# Reshaping a nanobody against an NTF2 family protein

The target was a nuclear transport factor 2 family protein from Actinomycetes.

Target sequence: MYRMIVRRIVRSAFAALSRGELSMLDQMSVDVHHSFPSDGALGGERHTRADLAAWFHRLHRLLPGLQFQVHAIAVDGWPWDTTIGVEWTDTAVLLDGGPYTNNGAHILRMRWGKIISLHAYVHDVAVIDDALARVAATGVDEATAPPIVTAPTVVGAR

Starting nanobody, numbered sequentially along the chain: QVQLQESGGGLVQAGGSLRLSCAVSGSSPSIIGMGWYRQAPGKQREFVASISFLGDPPYRDSVKGRFTISRDNAKNTVYLQMNSLKPEDTAVYYCNAQLKDDDDDGELYAYWGQGTQVTVSS

All structures and effects on binding here were computed, so they are plausible guesses rather than measurements.

## CDR3 and the target strands

The first trial made the replacements K100P/L108I in the binder's CDR3. K100 had hydrogen-bonded to target Q67, and L108 had rested against target Q67, T91, A92 and V93. The pair was predicted to stabilize the complex, and this design became the parent, the best so far and the base for further trials. I108 kept the leucine's partners, P100 made no lasting contact, and binder G106 gained a backbone hydrogen bond to target T91. Proline and isoleucine both restrict backbone motion and may have steadied the loop, though neither was tested alone.

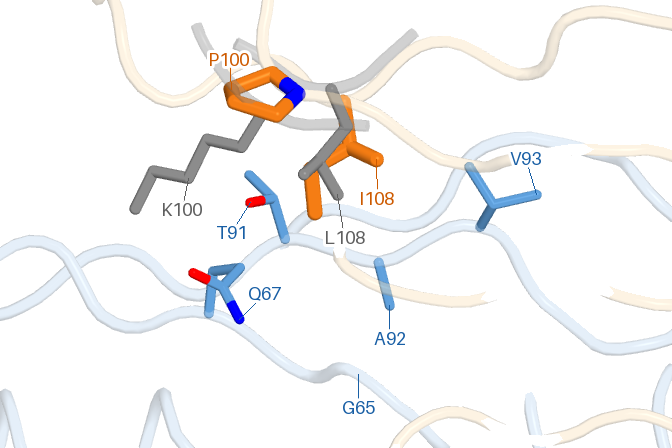
K100P/L108I near target Q67, T91, A92 and V93, with old side chains in gray, new ones in orange and target residues in blue. Throughout, dashed lines are the polar contacts of just the one model drawn; the text goes by what most predictions agree on, which may be fewer bonds.

## The loops around target P64, G65 and Q67

Trial 2 introduced I32L/S52N. In CDR1, I32 had leaned on target G65 and Q67, while S52 in CDR2 had touched target P64. The prediction was a strongly destabilized complex. L32 kept Q67 but lost G65, and N52 still met P64, a small shift that hardly explained so large a setback.

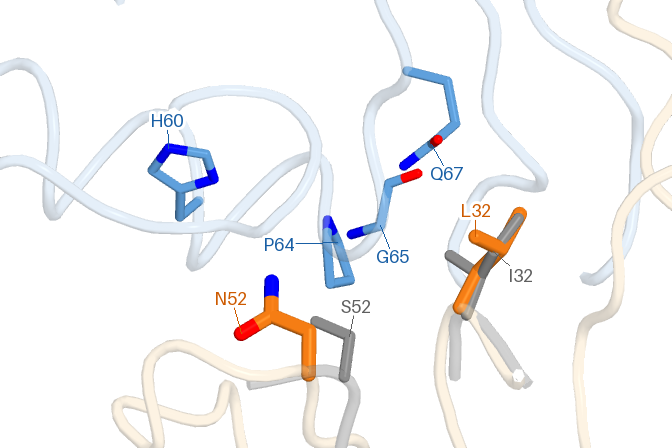
I32L/S52N beside target H60, P64, G65 and Q67.

Trial 3, I32L/P100R, changed the same isoleucine by target G65 and Q67, along with a proline that had no regular partner. This too was predicted to destabilize the complex greatly. Yet L32 held its contacts, R100 hydrogen-bonded to target Q67, and binder L54 gained packing. The shared I32L was a suspect, but the contacts offered no explanation.

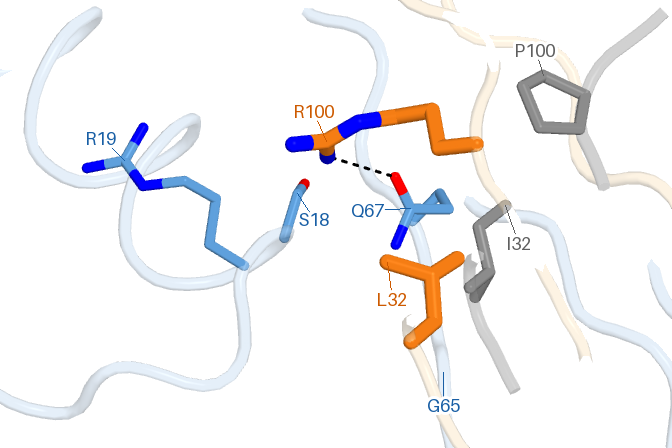
I32L/P100R with target S18, R19, G65 and Q67.

In trial 4, I108V shortened the side chain lying across target Q67, T91, A92 and V93. It was predicted to destabilize the complex. Valine reached the same residues, but with one carbon fewer it probably filled the space less well.

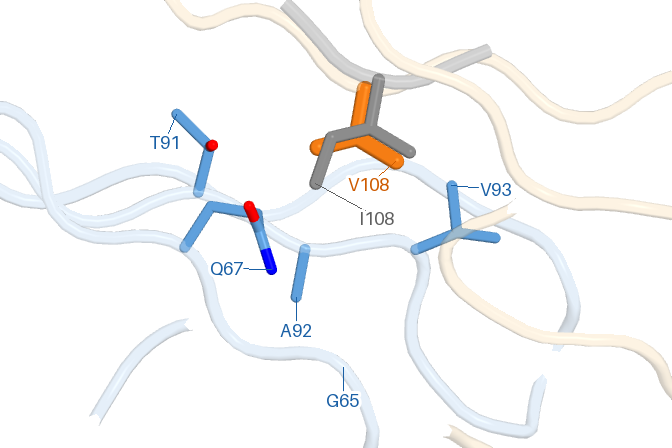
I108V against target Q67, T91, A92 and V93.

Trial 5 combined I32L/D102P/G106D/A110P. In the parent, I32 touched target G65 and Q67, D102 had no settled contact, G106 bonded through its backbone to target T91, and A110 grazed target V93. The set was predicted to destabilize the complex severely, and the binder could not be placed reliably. Adding two prolines while removing a glycine may have distorted CDR3, though no single replacement could be blamed.

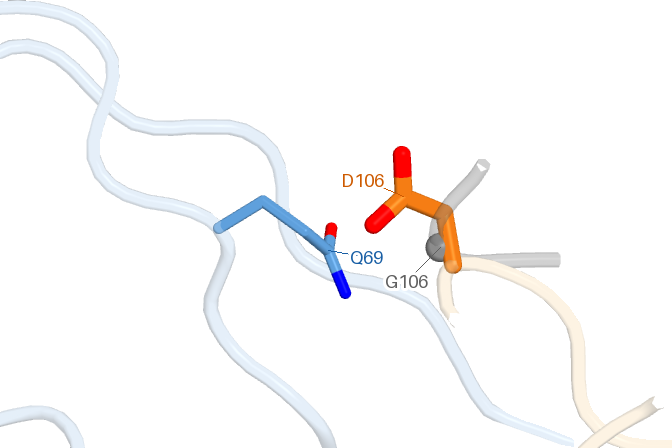
G106D near target Q69.

## CDR2 and its surroundings

Trial 6 tried S50R/Y59H. S50 had only brushed target P64 and L95, as Y59 had target G139 and V140. A large destabilization was predicted, with no trustworthy binding arrangement. One possibility is that a long, charged arginine fitted poorly beside the nonpolar P64 and L95.

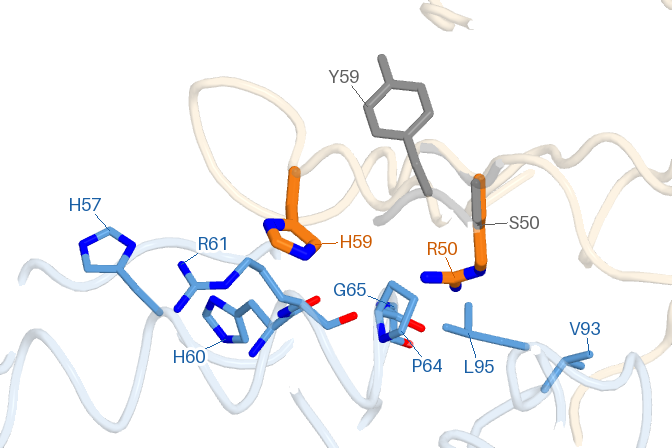
S50R/Y59H laid onto the parent's pose, near target R61, P64 and L95.

Trial 7 made Y59F/Q98L, at the tyrosine skimming target G139 and V140 and the CDR3 glutamine resting on target V93. Together they were predicted to destabilize the complex sharply. Both new residues kept those contacts, but binder S52 lost target P64 and binder I108 lost target T91. Each replacement removed a polar group, which may have helped position the loops.

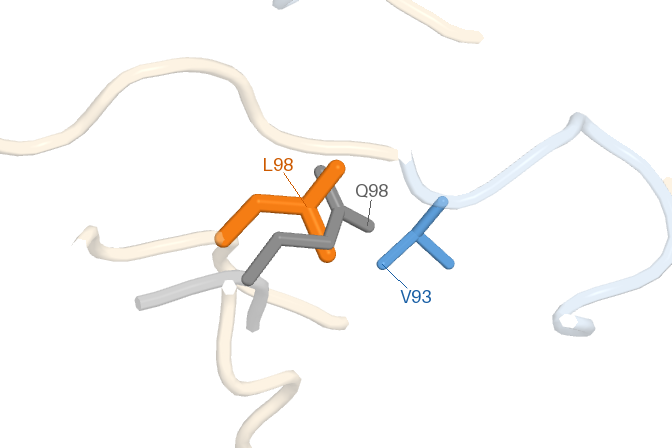
Q98L next to target V93.

Next came D56F/G106V in trial 8. D56 had formed a salt bridge with target R61, and G106 a backbone hydrogen bond with target T91. The complex was predicted to be heavily destabilized, and its geometry was uncertain. Phenylalanine cannot supply the negative charge, and valine cannot bend as glycine does, so either could have been responsible.

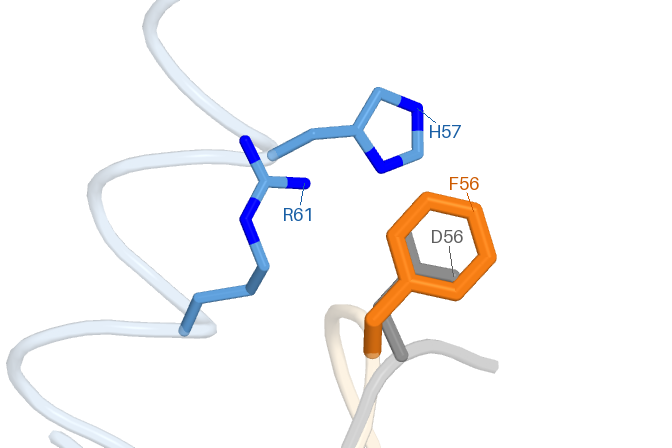
D56F laid onto the parent's pose, beside target H57 and R61.

Trial 9, S50R/D56K, altered the serine near target P64 and L95 and the aspartate paired with target R61. Again the predicted destabilization was large, leaving no dependable placement. Lysine would face R61 with a like charge, a likely penalty on top of any crowding by R50.

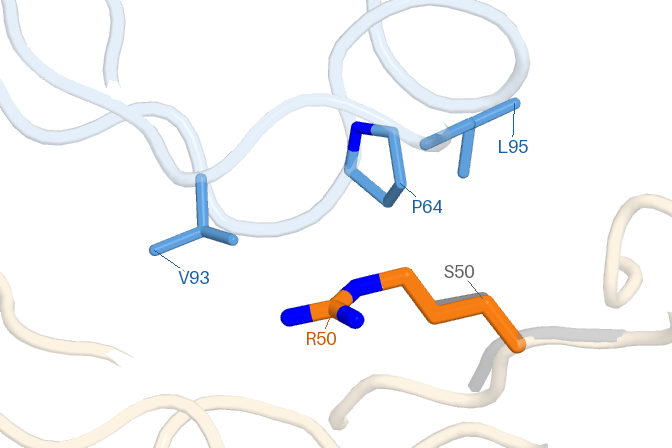
S50R among target P64, V93 and L95.

In trial 10, S52P/Y59E replaced the serine against target P64 and the tyrosine at the edge of target G139 and V140. These were predicted to destabilize the complex strongly, and no clear binding mode emerged. Proline may have strained CDR2. All the replacements of Y59 had now fared badly, though always alongside another change.

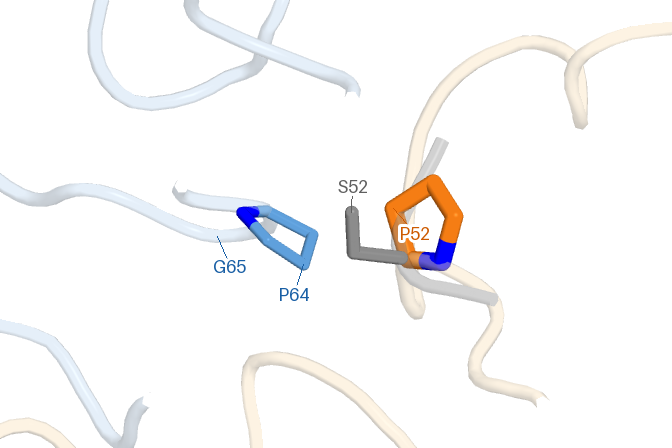
S52P laid onto the parent's pose, by target P64 and G65.

## Across the three CDRs

Trial 11 made I32L/G33N/P58L/E107G, still on the parent from trial 1. I32 had touched target G65 and Q67, and P58 target R61 and L95, while G33 and E107 had no consistent partners. The combination was predicted to stabilize the complex and became the new parent.

L32 now lay against target R19, N33 against target P64 and L58 against target V140, with G107 just reaching target Q67. Binder L54 gained target G20 and L22, and binder D56 hydrogen-bonded to target H57, while binder F47, S52 and F53 each lost some packing. The interface seemed to have resettled as a whole, which may be why I32L was tolerated here.

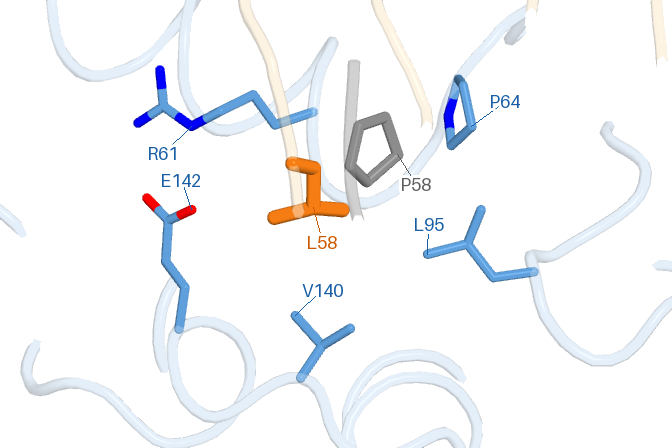
P58L amid target R61, L95, V140 and E142.

Trial 12 tested P100R/G106D. P100 had no persistent contact, and G106 now only skirted target Q67 and Q69. Predicted stability was essentially unchanged, so the parent stayed. R100 hydrogen-bonded to Q67, and D106 found no steady partner. The new bond may have been worth little, or been offset by G106D.

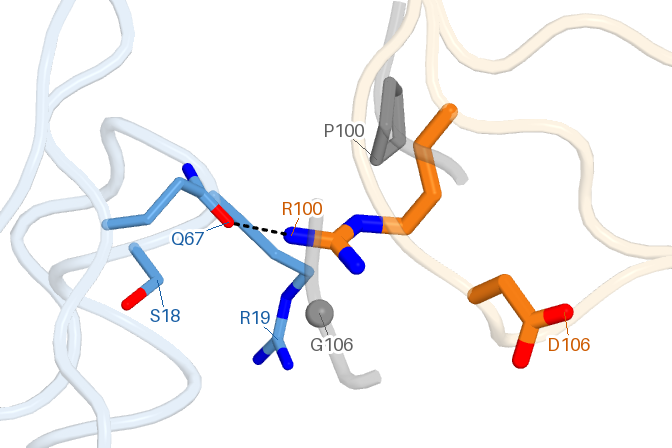
P100R/G106D near target S18, R19 and Q67, with the parent laid onto the new pose.

Trial 13 brought in P57K/D105L/G106A/I108G. P57 had lightly touched target R61, and G106 target Q67 and Q69. D105 had a backbone hydrogen bond to Q69, and I108 sat on target G65 and Q67. The changes were predicted to destabilize the complex greatly. L105 lost the bond, and K57, A106 and G108 made only glancing contacts. Removing the side chain at 108 was a plausible cause, consistent with I108V, but it was not isolated.

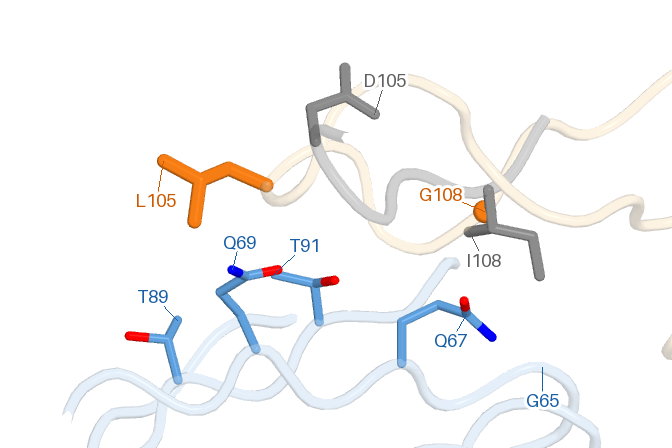
D105L/I108G with target G65, Q67, Q69 and T91.

## CDR2 and the target helices

Trial 14 made F53L, at a residue in faint contact with target R19. It was predicted to leave the complex about as stable as before and was not kept. Leucine touched R19 just as lightly, suggesting that the aromatic ring contributed little.

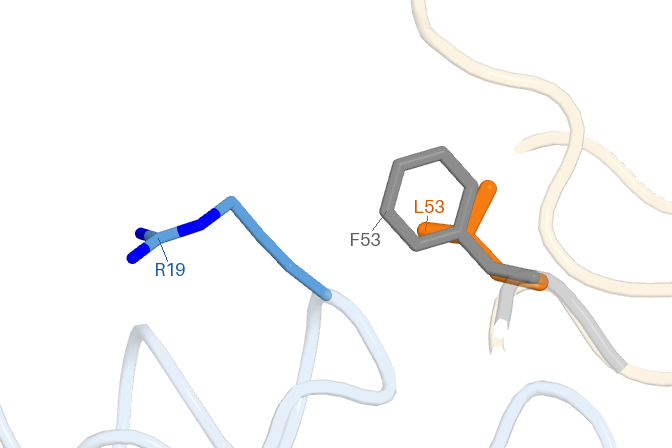
F53L beside target R19.

In trial 15, L58M replaced the leucine nestled against target V140. This one change was predicted to destabilize the complex severely. Methionine kept V140 and also reached target R61 and E142, so lost contacts were not the explanation. Perhaps its longer, more flexible chain intruded on those charged residues more than compact leucine or proline did.

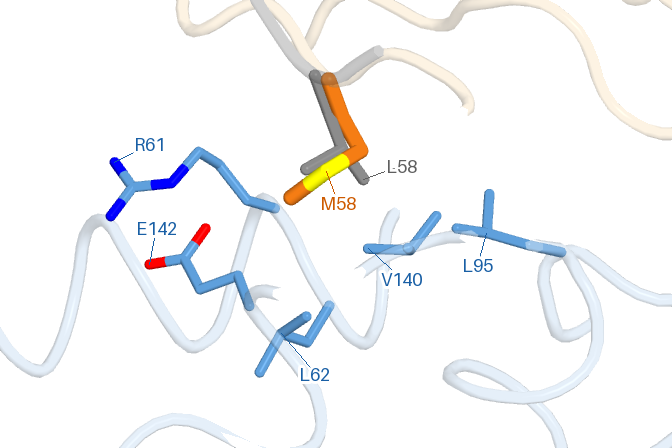
L58M among target R61, V140 and E142.

Trial 16 tried S52N alone, on a serine that no longer had a steady target contact. The replacement was predicted to stabilize the complex and was kept. N52 lay against target H60 and hydrogen-bonded to its backbone, while binder L54 gained H60 and lost target G20. The longer amide apparently spanned a gap that serine could not. In trial 2, with different neighbors, N52 had met target P64 instead, so its value probably depended on context.

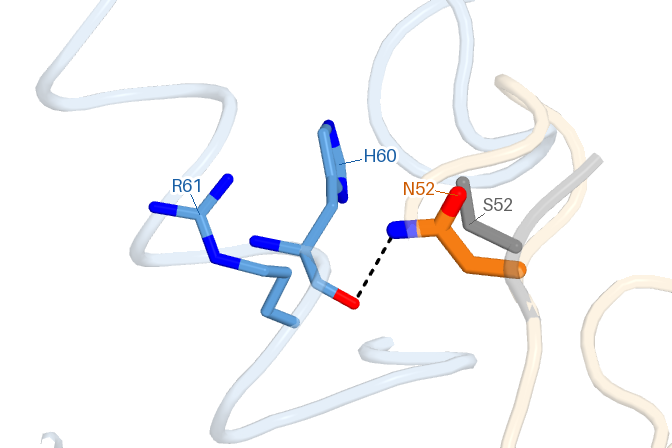
S52N next to target H60 and R61.

## The whole interface

The best design came from trial 16 and carried I32L/G33N/S52N/P58L/K100P/E107G/L108I. It was predicted to form a far more stable complex than the starting nanobody.

Final sequence: QVQLQESGGGLVQAGGSLRLSCAVSGSSPSILNMGWYRQAPGKQREFVASINFLGDPLYRDSVKGRFTISRDNAKNTVYLQMNSLKPEDTAVYYCNAQLPDDDDDGGIYAYWGQGTQVTVSS

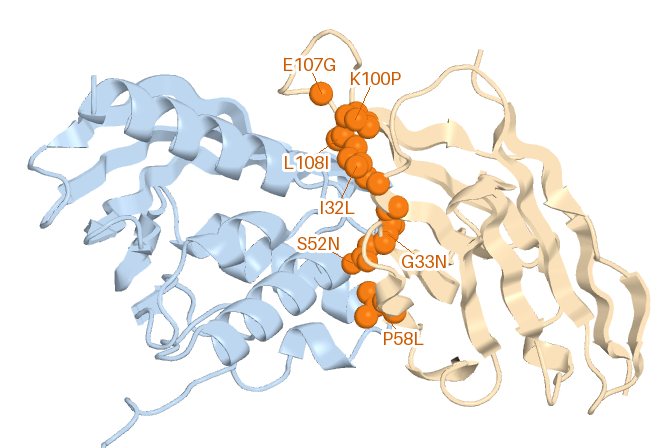
The final complex, with the target in pale blue, the binder in pale orange and side chains that differ from the start as orange spheres.

## What this target wants from a binder

Along the target helices, the predictions favored a mixed CDR2: asparagine at binder position 52 for the backbone of target H60, leucine at 54 against target L22, H57 and H60, and aspartate at 56 for target H57 and R61. Position 58, by target V140, preferred leucine to methionine, whereas 53 accepted leucine or phenylalanine.

Near the target strands, the predictions favored a full-sized hydrophobic side chain such as isoleucine at 108, with binder Q98 and G106 hydrogen-bonding to target V93 and T91. Binder L32 and N33 covered target R19, G65 and P64, although they, like P100 and G107, arrived only in groups. The framework, never varied, also carried the interface: binder Y37 and F47 met target L95, and binder R60 and D61 bonded to the target backbone at T138, G139 and D141.

The predictions argued against shrinking position 108 or putting methionine at 58. Less certainly, because these came in combinations, they disfavored arginine at 50, proline at 52, and giving up D56, Y59 or Q98. Extra contacts alone were a poor guide to predicted stability.